Student: The target is a secreted protein from Actinomycetes, possibly a single domain of it: MSERTTLMCYNDNHGYGWRHVDLFVHDAEGRELNWVHWQAPADGPDVADEVTARVEPRLKRTSEWRHAVSAGGVDYWEADAAWEDE

The starting binder is a nanobody, numbered sequentially along its chain: QVKLEESGGGLVQAGRSLRLSCAASEHSSSIAAMGWFRQAPGKERESVAVIYWRSGSTSYADSVKGRFTISRDNAKKTLYLQMNSLKPEDTAVYYCAALYKPPDGFVSWGQGTQVTVSS

A model of the two together, with the target as the first chain:
């Protein structure tokens, strides 16, 4: 059973001030197993990397950020991630 | 999409308090955040307070910090805004909103509830 851990971050395209980084864990069938998040001080993937390194230093991004646009017109980025053992 | 229904608005004297409620019609596992927004006559809608659904962390507009508190009751699927020390400047229609995570990424809005603060 192979779990997939991903990070997601966003632009605040609508000016609502909603800025955060999401961490998702899904199973092999794509079922969500876990979802946590933390606030980010600004938009975009560079800030997402900085805040993630501070909040969860054992979590490493293992792919490039992949850009997409949501149905609601929000730019977002997704990347693969993995936990480093202690 | 979740249906959102606000209540608790009304006419209140400055310095007093009100508590707004927002009932969600159903649970949605796709909601990343919920918040309160307001729109005064002739002004653009502005964010008032946000709660991030998974962590419970909150953020507030500077104009309401220390006076307003956003909270939630997961069992009742209800979002609250406690508004203390109300000022005439707080007069607005208050909206409850829910942000969906990608790939949806849209915002569901309630119908709004009027808050009028008289001096």
């Amino acid at each position: 059973m192979s779990e997939r851990t991903t990070l997601m971050c966003y632009n605040d395209n609508h000016g609502y001030g909603w800025r955060h980084v999401d961490l998702f864990v899904h199973d092999a069938e794509g079922r969500e197993l876990n979802w946590v998040h933390w606030q980010a001080p600004a938009d975009g993937p560079d800030v997402a990397d900085e805040v993630t390194a501070r909040v969860e230093p054992r979590l490493k991004r293992t792919s490039e950020w992949r850009h997409a646009v949501s149905a609601g017109g929000v730019d977002y980025w997704e990347a693969d991630a993995a936990w480093e053992d202690e | 999409q979740v249906k959102l229904e606000e209540s608790g608005g009304g006419l209140v004297q400055a310095g007093r308090s009100l508590r707004l409620s927002c009932a969600a019609s159903e649970h949605s596992s796709s909601i990343a955040a919920m918040g309160w927004f307001r729109q005064a006559p002739g002004k653009e809608r502005e964010s008032v307070a946000v709660i991030y659904w998974r962590s419970g962390s909150t953020s507030y507009a500077d104009s309401v910090k220390g006076r307003f508190t956003i909270s939630r009751d997961n069992a009742k699927k209800t979002l609250y805004l406690q508004m203390n020390s109300l000022k005439p400047e707080d007069t607005a229609v208050y909206y409850c909103a829910a942000l969906y995570k990608p790939p949806d990424g849209f915002v569901s809005w309630g119908q709004g509830t009027q808050v009028t603060v008289s001096s």

Where do they meet?

Tutor: On an aromatic-rich patch of the target, including strand residues Tyr10, His20, Phe24, Trp35, His37 and Tyr76, and loop residues Tyr16 and Trp18. All structures and binding outcomes here are computed, not measured.

Student: The binder's Gly35, in CDR1, grazes the target's Trp18. Does glycine 35 to phenylalanine bind more tightly or more loosely?

Tutor: More loosely, by prediction. No reliable pose emerges, so the contacts cannot say why. The starting design stays.

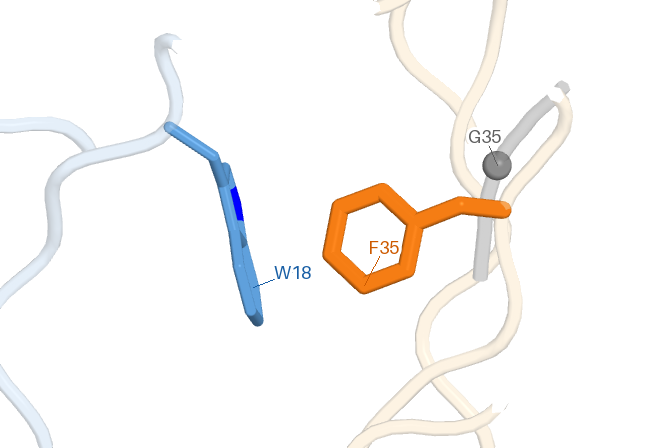
Glycine 35 to phenylalanine near Trp18, with the old side chain gray, the new one orange and target residues blue. Dashes in these pictures mark polar contacts in a single prediction; some don't hold up in repeat predictions, and the text doesn't count them.

Student: In CDR3, Phe106 brushes the target's Gly72. Is phenylalanine 106 to tyrosine bad news?

Tutor: No, predicted binding rises, making this the best design so far. Tyr106 only skims the target's Ala71 and Gly72, which hardly explains the gain.

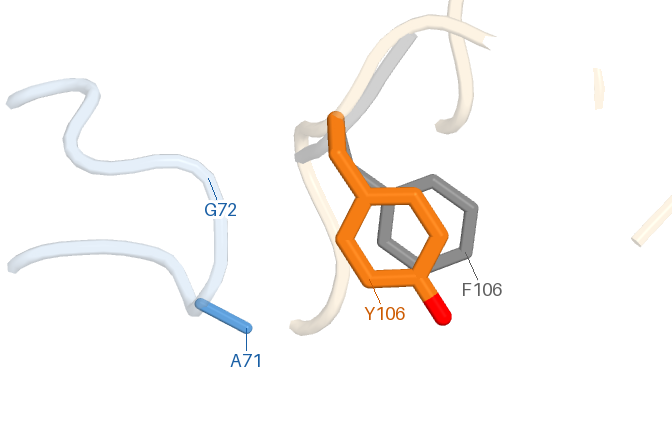
Phenylalanine 106 to tyrosine near the target's Ala71 and Gly72.

Student: Neighbouring Gly105 lightly touches the target's Ser70, Gly72 and Val74. Does glycine 105 to phenylalanine strengthen binding?

Tutor: Yes, in the model, and it is carried forward. The ring packs against the target's Tyr10, Val74 and Tyr76, probably covering hydrophobic surface that glycine leaves bare. The binder's Pro102 trades the target's Tyr10 and Tyr76 for Asp22 and Phe24, while its Pro103 loses a backbone hydrogen bond but settles against Tyr76.

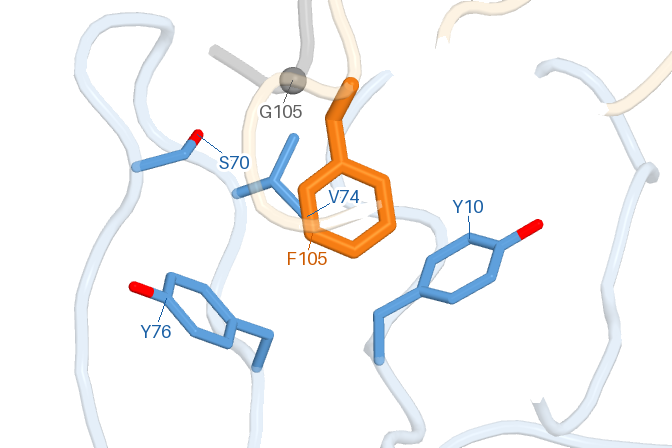
Glycine 105 to phenylalanine among the target's Tyr10, Ser70, Val74 and Tyr76.

Student: Gly35 still grazes the target's Trp18. Is binding lost with glycine 35 to phenylalanine in this background?

Tutor: Yes, predicted binding declines sharply, again without a dependable pose. The ring may not fit among its present neighbours.

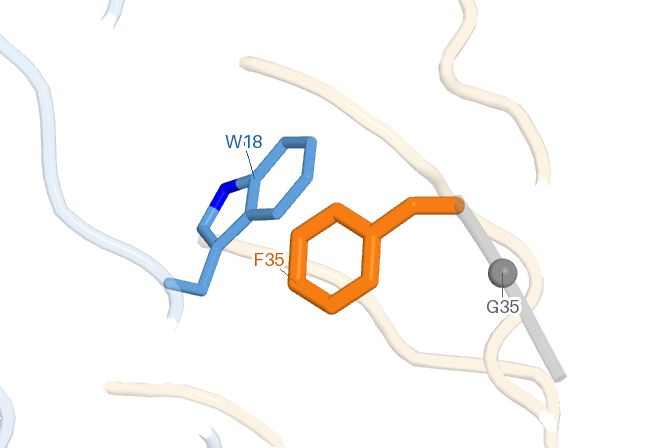
Glycine 35 to phenylalanine beside the target's Trp18.

Student: Take serine 30 to alanine, arginine 54 to tyrosine, serine 55 to proline and lysine 101 to glycine together. The serines skim the target's Trp35 and His37, respectively. Arg54, in CDR2, packs along Trp35 to His37 with hydrogen bonds at both ends. Lys101 lies against Phe24 and Trp35 and forms a salt bridge with Glu32. Which way does affinity shift?

Tutor: Steeply downward, by prediction, with no trustworthy pose. Losing two long, positive side chains and their interactions could be responsible, but no substitution is isolated.

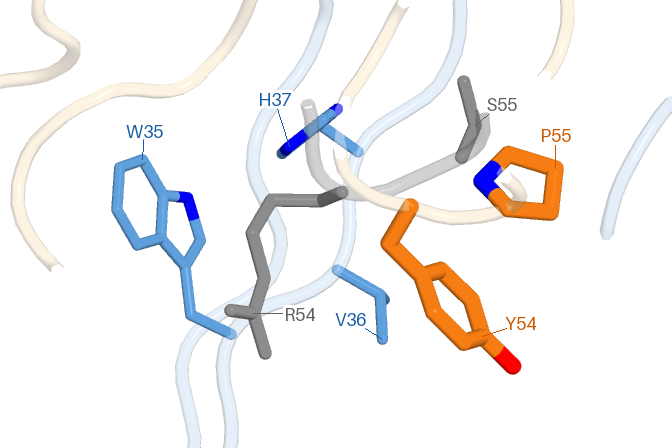
Arginine 54 to tyrosine and serine 55 to proline by the target's Trp35, Val36 and His37.

Student: Ala32, in CDR1, rests on the target's Trp35. Might alanine 32 to threonine bind more poorly?

Tutor: Yes, much poorer binding is expected. Threonine keeps Trp35 and adds the target's His20, while the binder's Arg54 loses touch with Val36. Perhaps the spot is too tight for more than a methyl group; an extra contact need not help.

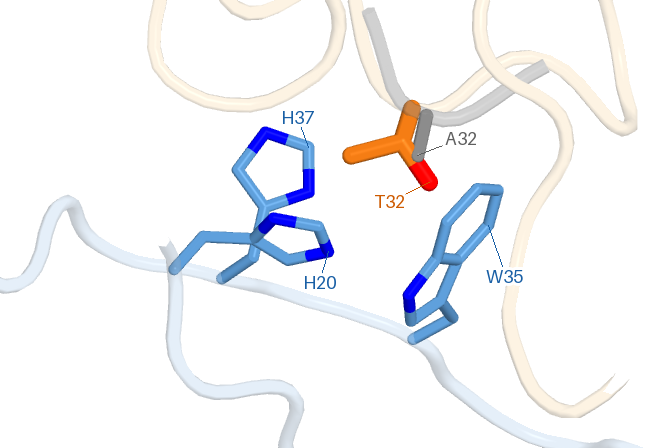
Alanine 32 to threonine near the target's His20, Trp35 and His37.

Student: What about tyrosine 52 to isoleucine, arginine 54 to histidine, serine 55 to threonine and phenylalanine 105 to tryptophan? Tyr52 contacts the target's Trp18, His20, His37 and Gln39 and hydrogen bonds to Arg19's backbone. Arg54 and Ser55 meet the His37 strand, and Phe105 covers Tyr10, Val74 and Tyr76. Tighter or looser?

Tutor: Far looser, the prediction says, and no convincing pose forms. Disturbing CDR2 and CDR3 contacts at once may be too much, though the blame cannot be divided.

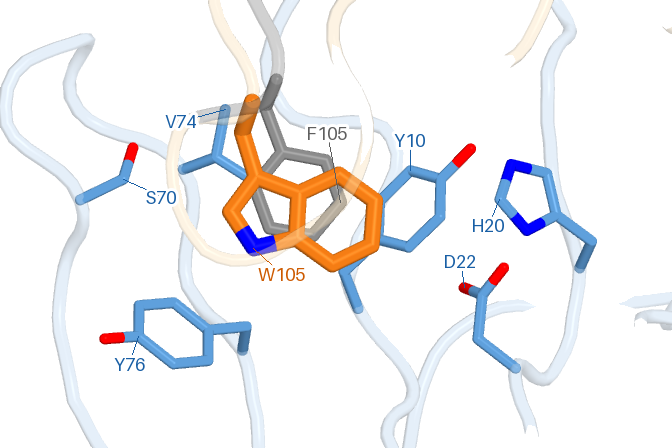
Phenylalanine 105 to tryptophan, with the target's Tyr10, Val74 and Tyr76 among the residues shown.

Student: Ala33, in CDR1, sits against the target's Trp18. Is alanine 33 to tryptophan bad news?

Tutor: Yes, modelled binding suffers badly. The pose is unreliable, but such a broad, rigid ring plausibly cannot fit there.

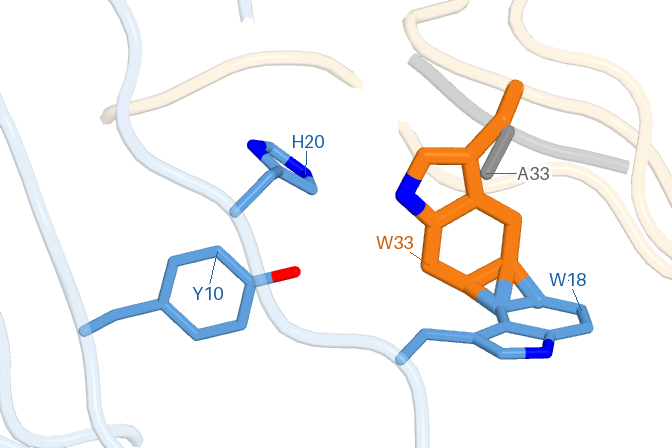
Alanine 33 to tryptophan near the target's Tyr10, Trp18 and His20.

Student: Pro103 leans on the target's Tyr76, and Asp104 brushes Ser70. Does proline 103 to histidine, with aspartate 104 to glutamine, strengthen binding?

Tutor: No, predicted binding gets much weaker. Histidine still meets Tyr76, while glutamine finds no lasting contact. Proline's rigidity may help shape CDR3, but either substitution could be at fault.

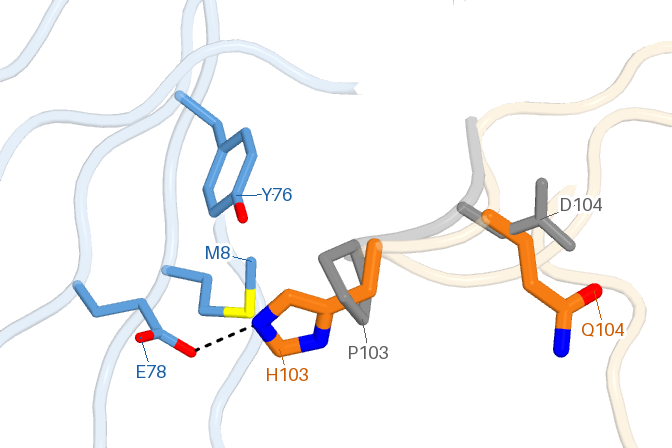
Proline 103 to histidine and aspartate 104 to glutamine near the target's Met8, Tyr76 and Glu78.

Student: Is binding lost with aspartate 104 to tyrosine plus phenylalanine 105 to glutamine? They replace that light touch on the target's Ser70 and the ring against Tyr10, Val74 and Tyr76.

Tutor: Yes, a large decline is predicted. The binder's Pro103 and Tyr104 gain backbone hydrogen bonds to the target's Ala71 and Gly72, and Gln105 touches Tyr10, Ser70 and Val74. But Gln105 and Pro103 both miss Tyr76, and Pro102 leaves Phe24. The new bonds apparently cannot repay the lost aromatic packing.

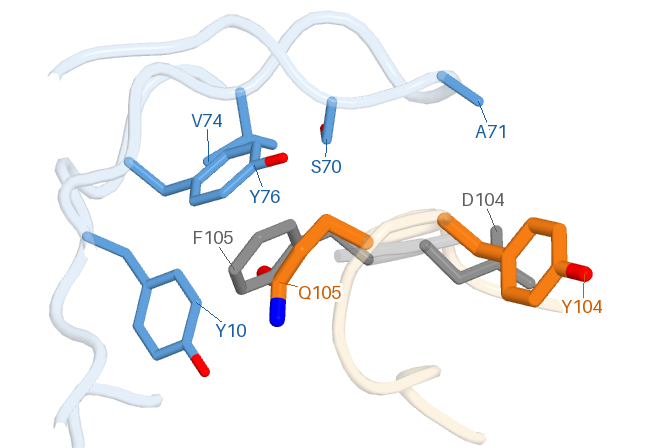
Aspartate 104 to tyrosine and phenylalanine 105 to glutamine by the target's Tyr10, Ser70, Ala71, Val74 and Tyr76.

Student: Pro102 contacts the target's Met8, Asp22 and Phe24, and Val107 contacts Tyr16. Where do proline 102 to arginine and valine 107 to phenylalanine send affinity?

Tutor: Downward, by prediction. Phe107 reaches both Tyr16 and Trp18, but Arg102 retains only Met8, and the binder's Phe105 exchanges Tyr76 for His20. The compact proline may seat the loop better.

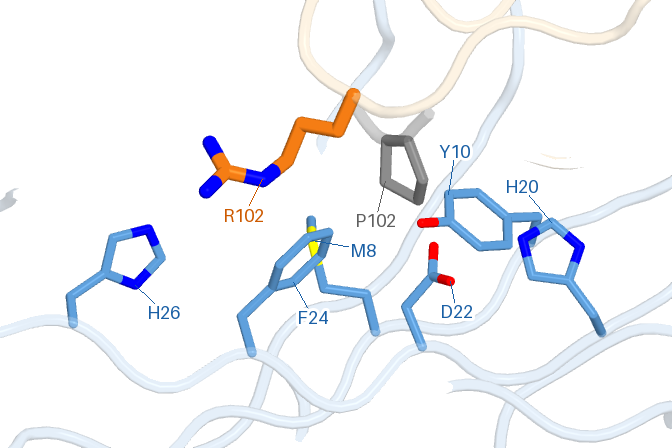
Proline 102 to arginine, with target residues including Met8, Asp22 and Phe24.

Student: Might alanine 32 to tyrosine with phenylalanine 105 to isoleucine bind more poorly? Ala32 rests on the target's Trp35, and Phe105 on Tyr10, Val74 and Tyr76.

Tutor: Yes, far poorer binding is expected, with no credible pose. Crowding at 32 and losing the flat ring at 105 are both plausible causes.

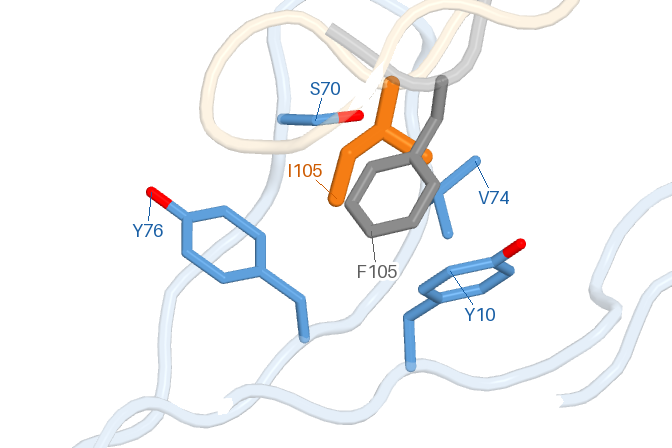
Phenylalanine 105 to isoleucine among the target's Tyr10, Ser70, Val74 and Tyr76.

Student: Consider alanine 33 to methionine, glycine 35 to phenylalanine, lysine 101 to arginine and valine 107 to threonine. Ala33 and Gly35 touch the target's Trp18, Lys101 meets Phe24, Trp35 and Glu32, and Val107 meets Tyr16. Tighter or looser?

Tutor: Tighter, in the prediction, so all four enter the best design so far. Met33 reaches the target's His20, Phe35 packs against Tyr16 and Trp18, Arg101 keeps lysine's contacts, and Thr107 adds a hydrogen bond to Tyr16. The binder's Ser47 and Ser59 now touch Trp18 as its Phe37 lets go, and Ser47 bonds to Tyr16's backbone. Phe35 fares poorly alone, so it seems to depend on its neighbours; no single substitution earns the credit.

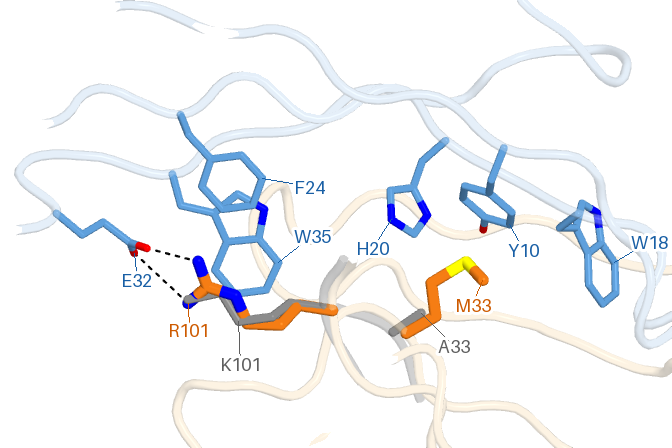
Alanine 33 to methionine and lysine 101 to arginine near the target's Trp18, His20, Phe24, Glu32 and Trp35.

Student: Ser29, in CDR1, skims the target's Trp35, and Thr58, in CDR2, skims Gln39. Is serine 29 to tyrosine with threonine 58 to isoleucine bad news?

Tutor: No, computed binding rises, and both are kept. Tyr29 still only skims Trp35, and Ile58 has no stable contact. The effect may be indirect: the binder's Ala32 now meets the target's His20, and its Ser59 hydrogen bonds to Gln39.

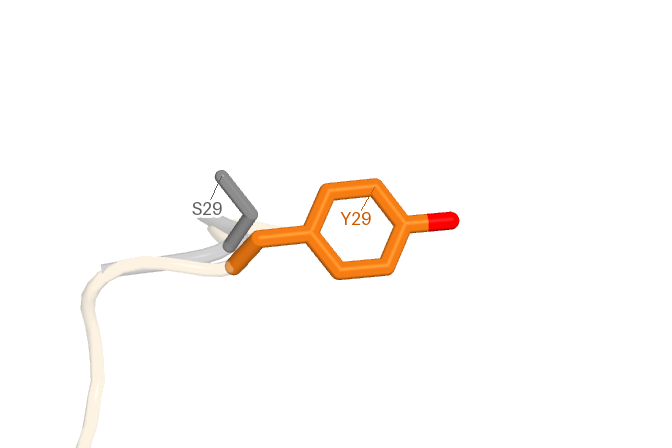
Serine 29 to tyrosine, with no target residue close enough to draw.

Student: Ser30 also brushes the target's Trp35. Does serine 30 to arginine strengthen binding?

Tutor: No, it is predicted to weaken it. Arginine finds no steady partner. The binder's Ser55 gains a backbone hydrogen bond to the target's His37, but its Pro102 loses Phe24. The cause is unclear.

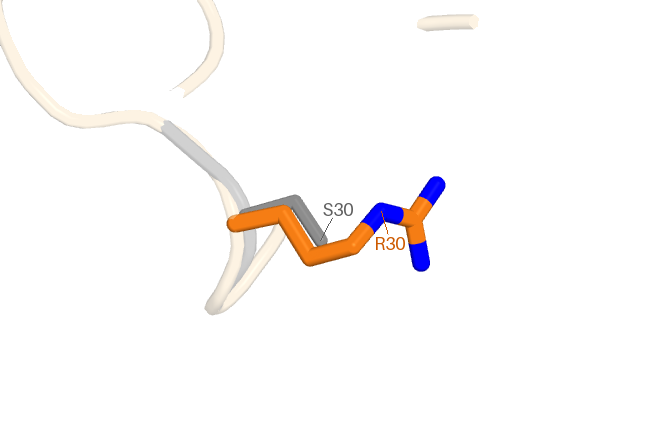
Serine 30 to arginine, with no target residue near enough to show.

Student: Met33 now spans the target's Trp18 and His20. Is binding lost with methionine 33 to valine?

Tutor: Yes, heavily, in the model. Valine keeps Trp18, but both it and the binder's Ala32 lose His20. Given tryptophan's result, this position seems to suit a long, slim, flexible side chain.

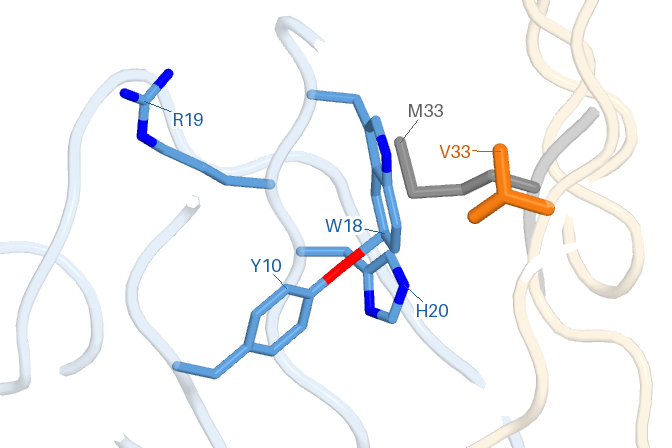
Methionine 33 to valine by the target's Tyr10, Trp18, Arg19 and His20.

Student: Which design is best overall?

Tutor: The one carrying Tyr29, Met33, Phe35, Ile58, Arg101, Phe105, Tyr106 and Thr107. Its modelled interface is confident, and it is predicted to bind far better than the start: QVKLEESGGGLVQAGRSLRLSCAASEHSYSIAMMFWFRQAPGKERESVAVIYWRSGSISYADSVKGRFTISRDNAKKTLYLQMNSLKPEDTAVYYCAALYRPPDFYTSWGQGTQVTVSS

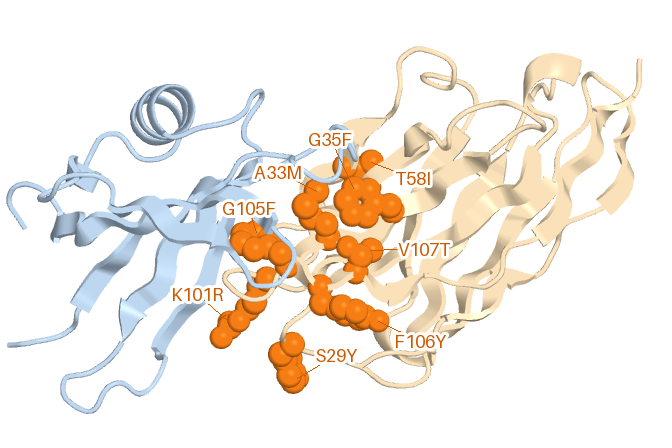
The final complex, target pale blue and binder pale orange, with side chains that differ from the start as orange spheres.

Student: So what does this target want from a binder?

Tutor: The predictions favor close packing against its aromatic side chains. In the binder's CDR3, that means phenylalanine at 105 for the target's Tyr10, Val74 and Tyr76, prolines at 102 and 103, and a long positive residue at 101 to cross Phe24 and Trp35 and pair with Glu32. In CDR1, they favor a small alanine at 32 and methionine at 33 to span Trp18 and His20. Phenylalanine at 35 suits Tyr16 and Trp18, but only in company, here with Met33, Arg101 and Thr107. In CDR2, Tyr52 and Arg54 hold the strand around the target's His37.

They disfavor enlarging the binder's position 32, tryptophan or valine at 33, arginine at 30, and Phe35 alone. Variants that replace Tyr52, Arg54, Phe105 or either CDR3 proline also fare worse, although each carries other substitutions too.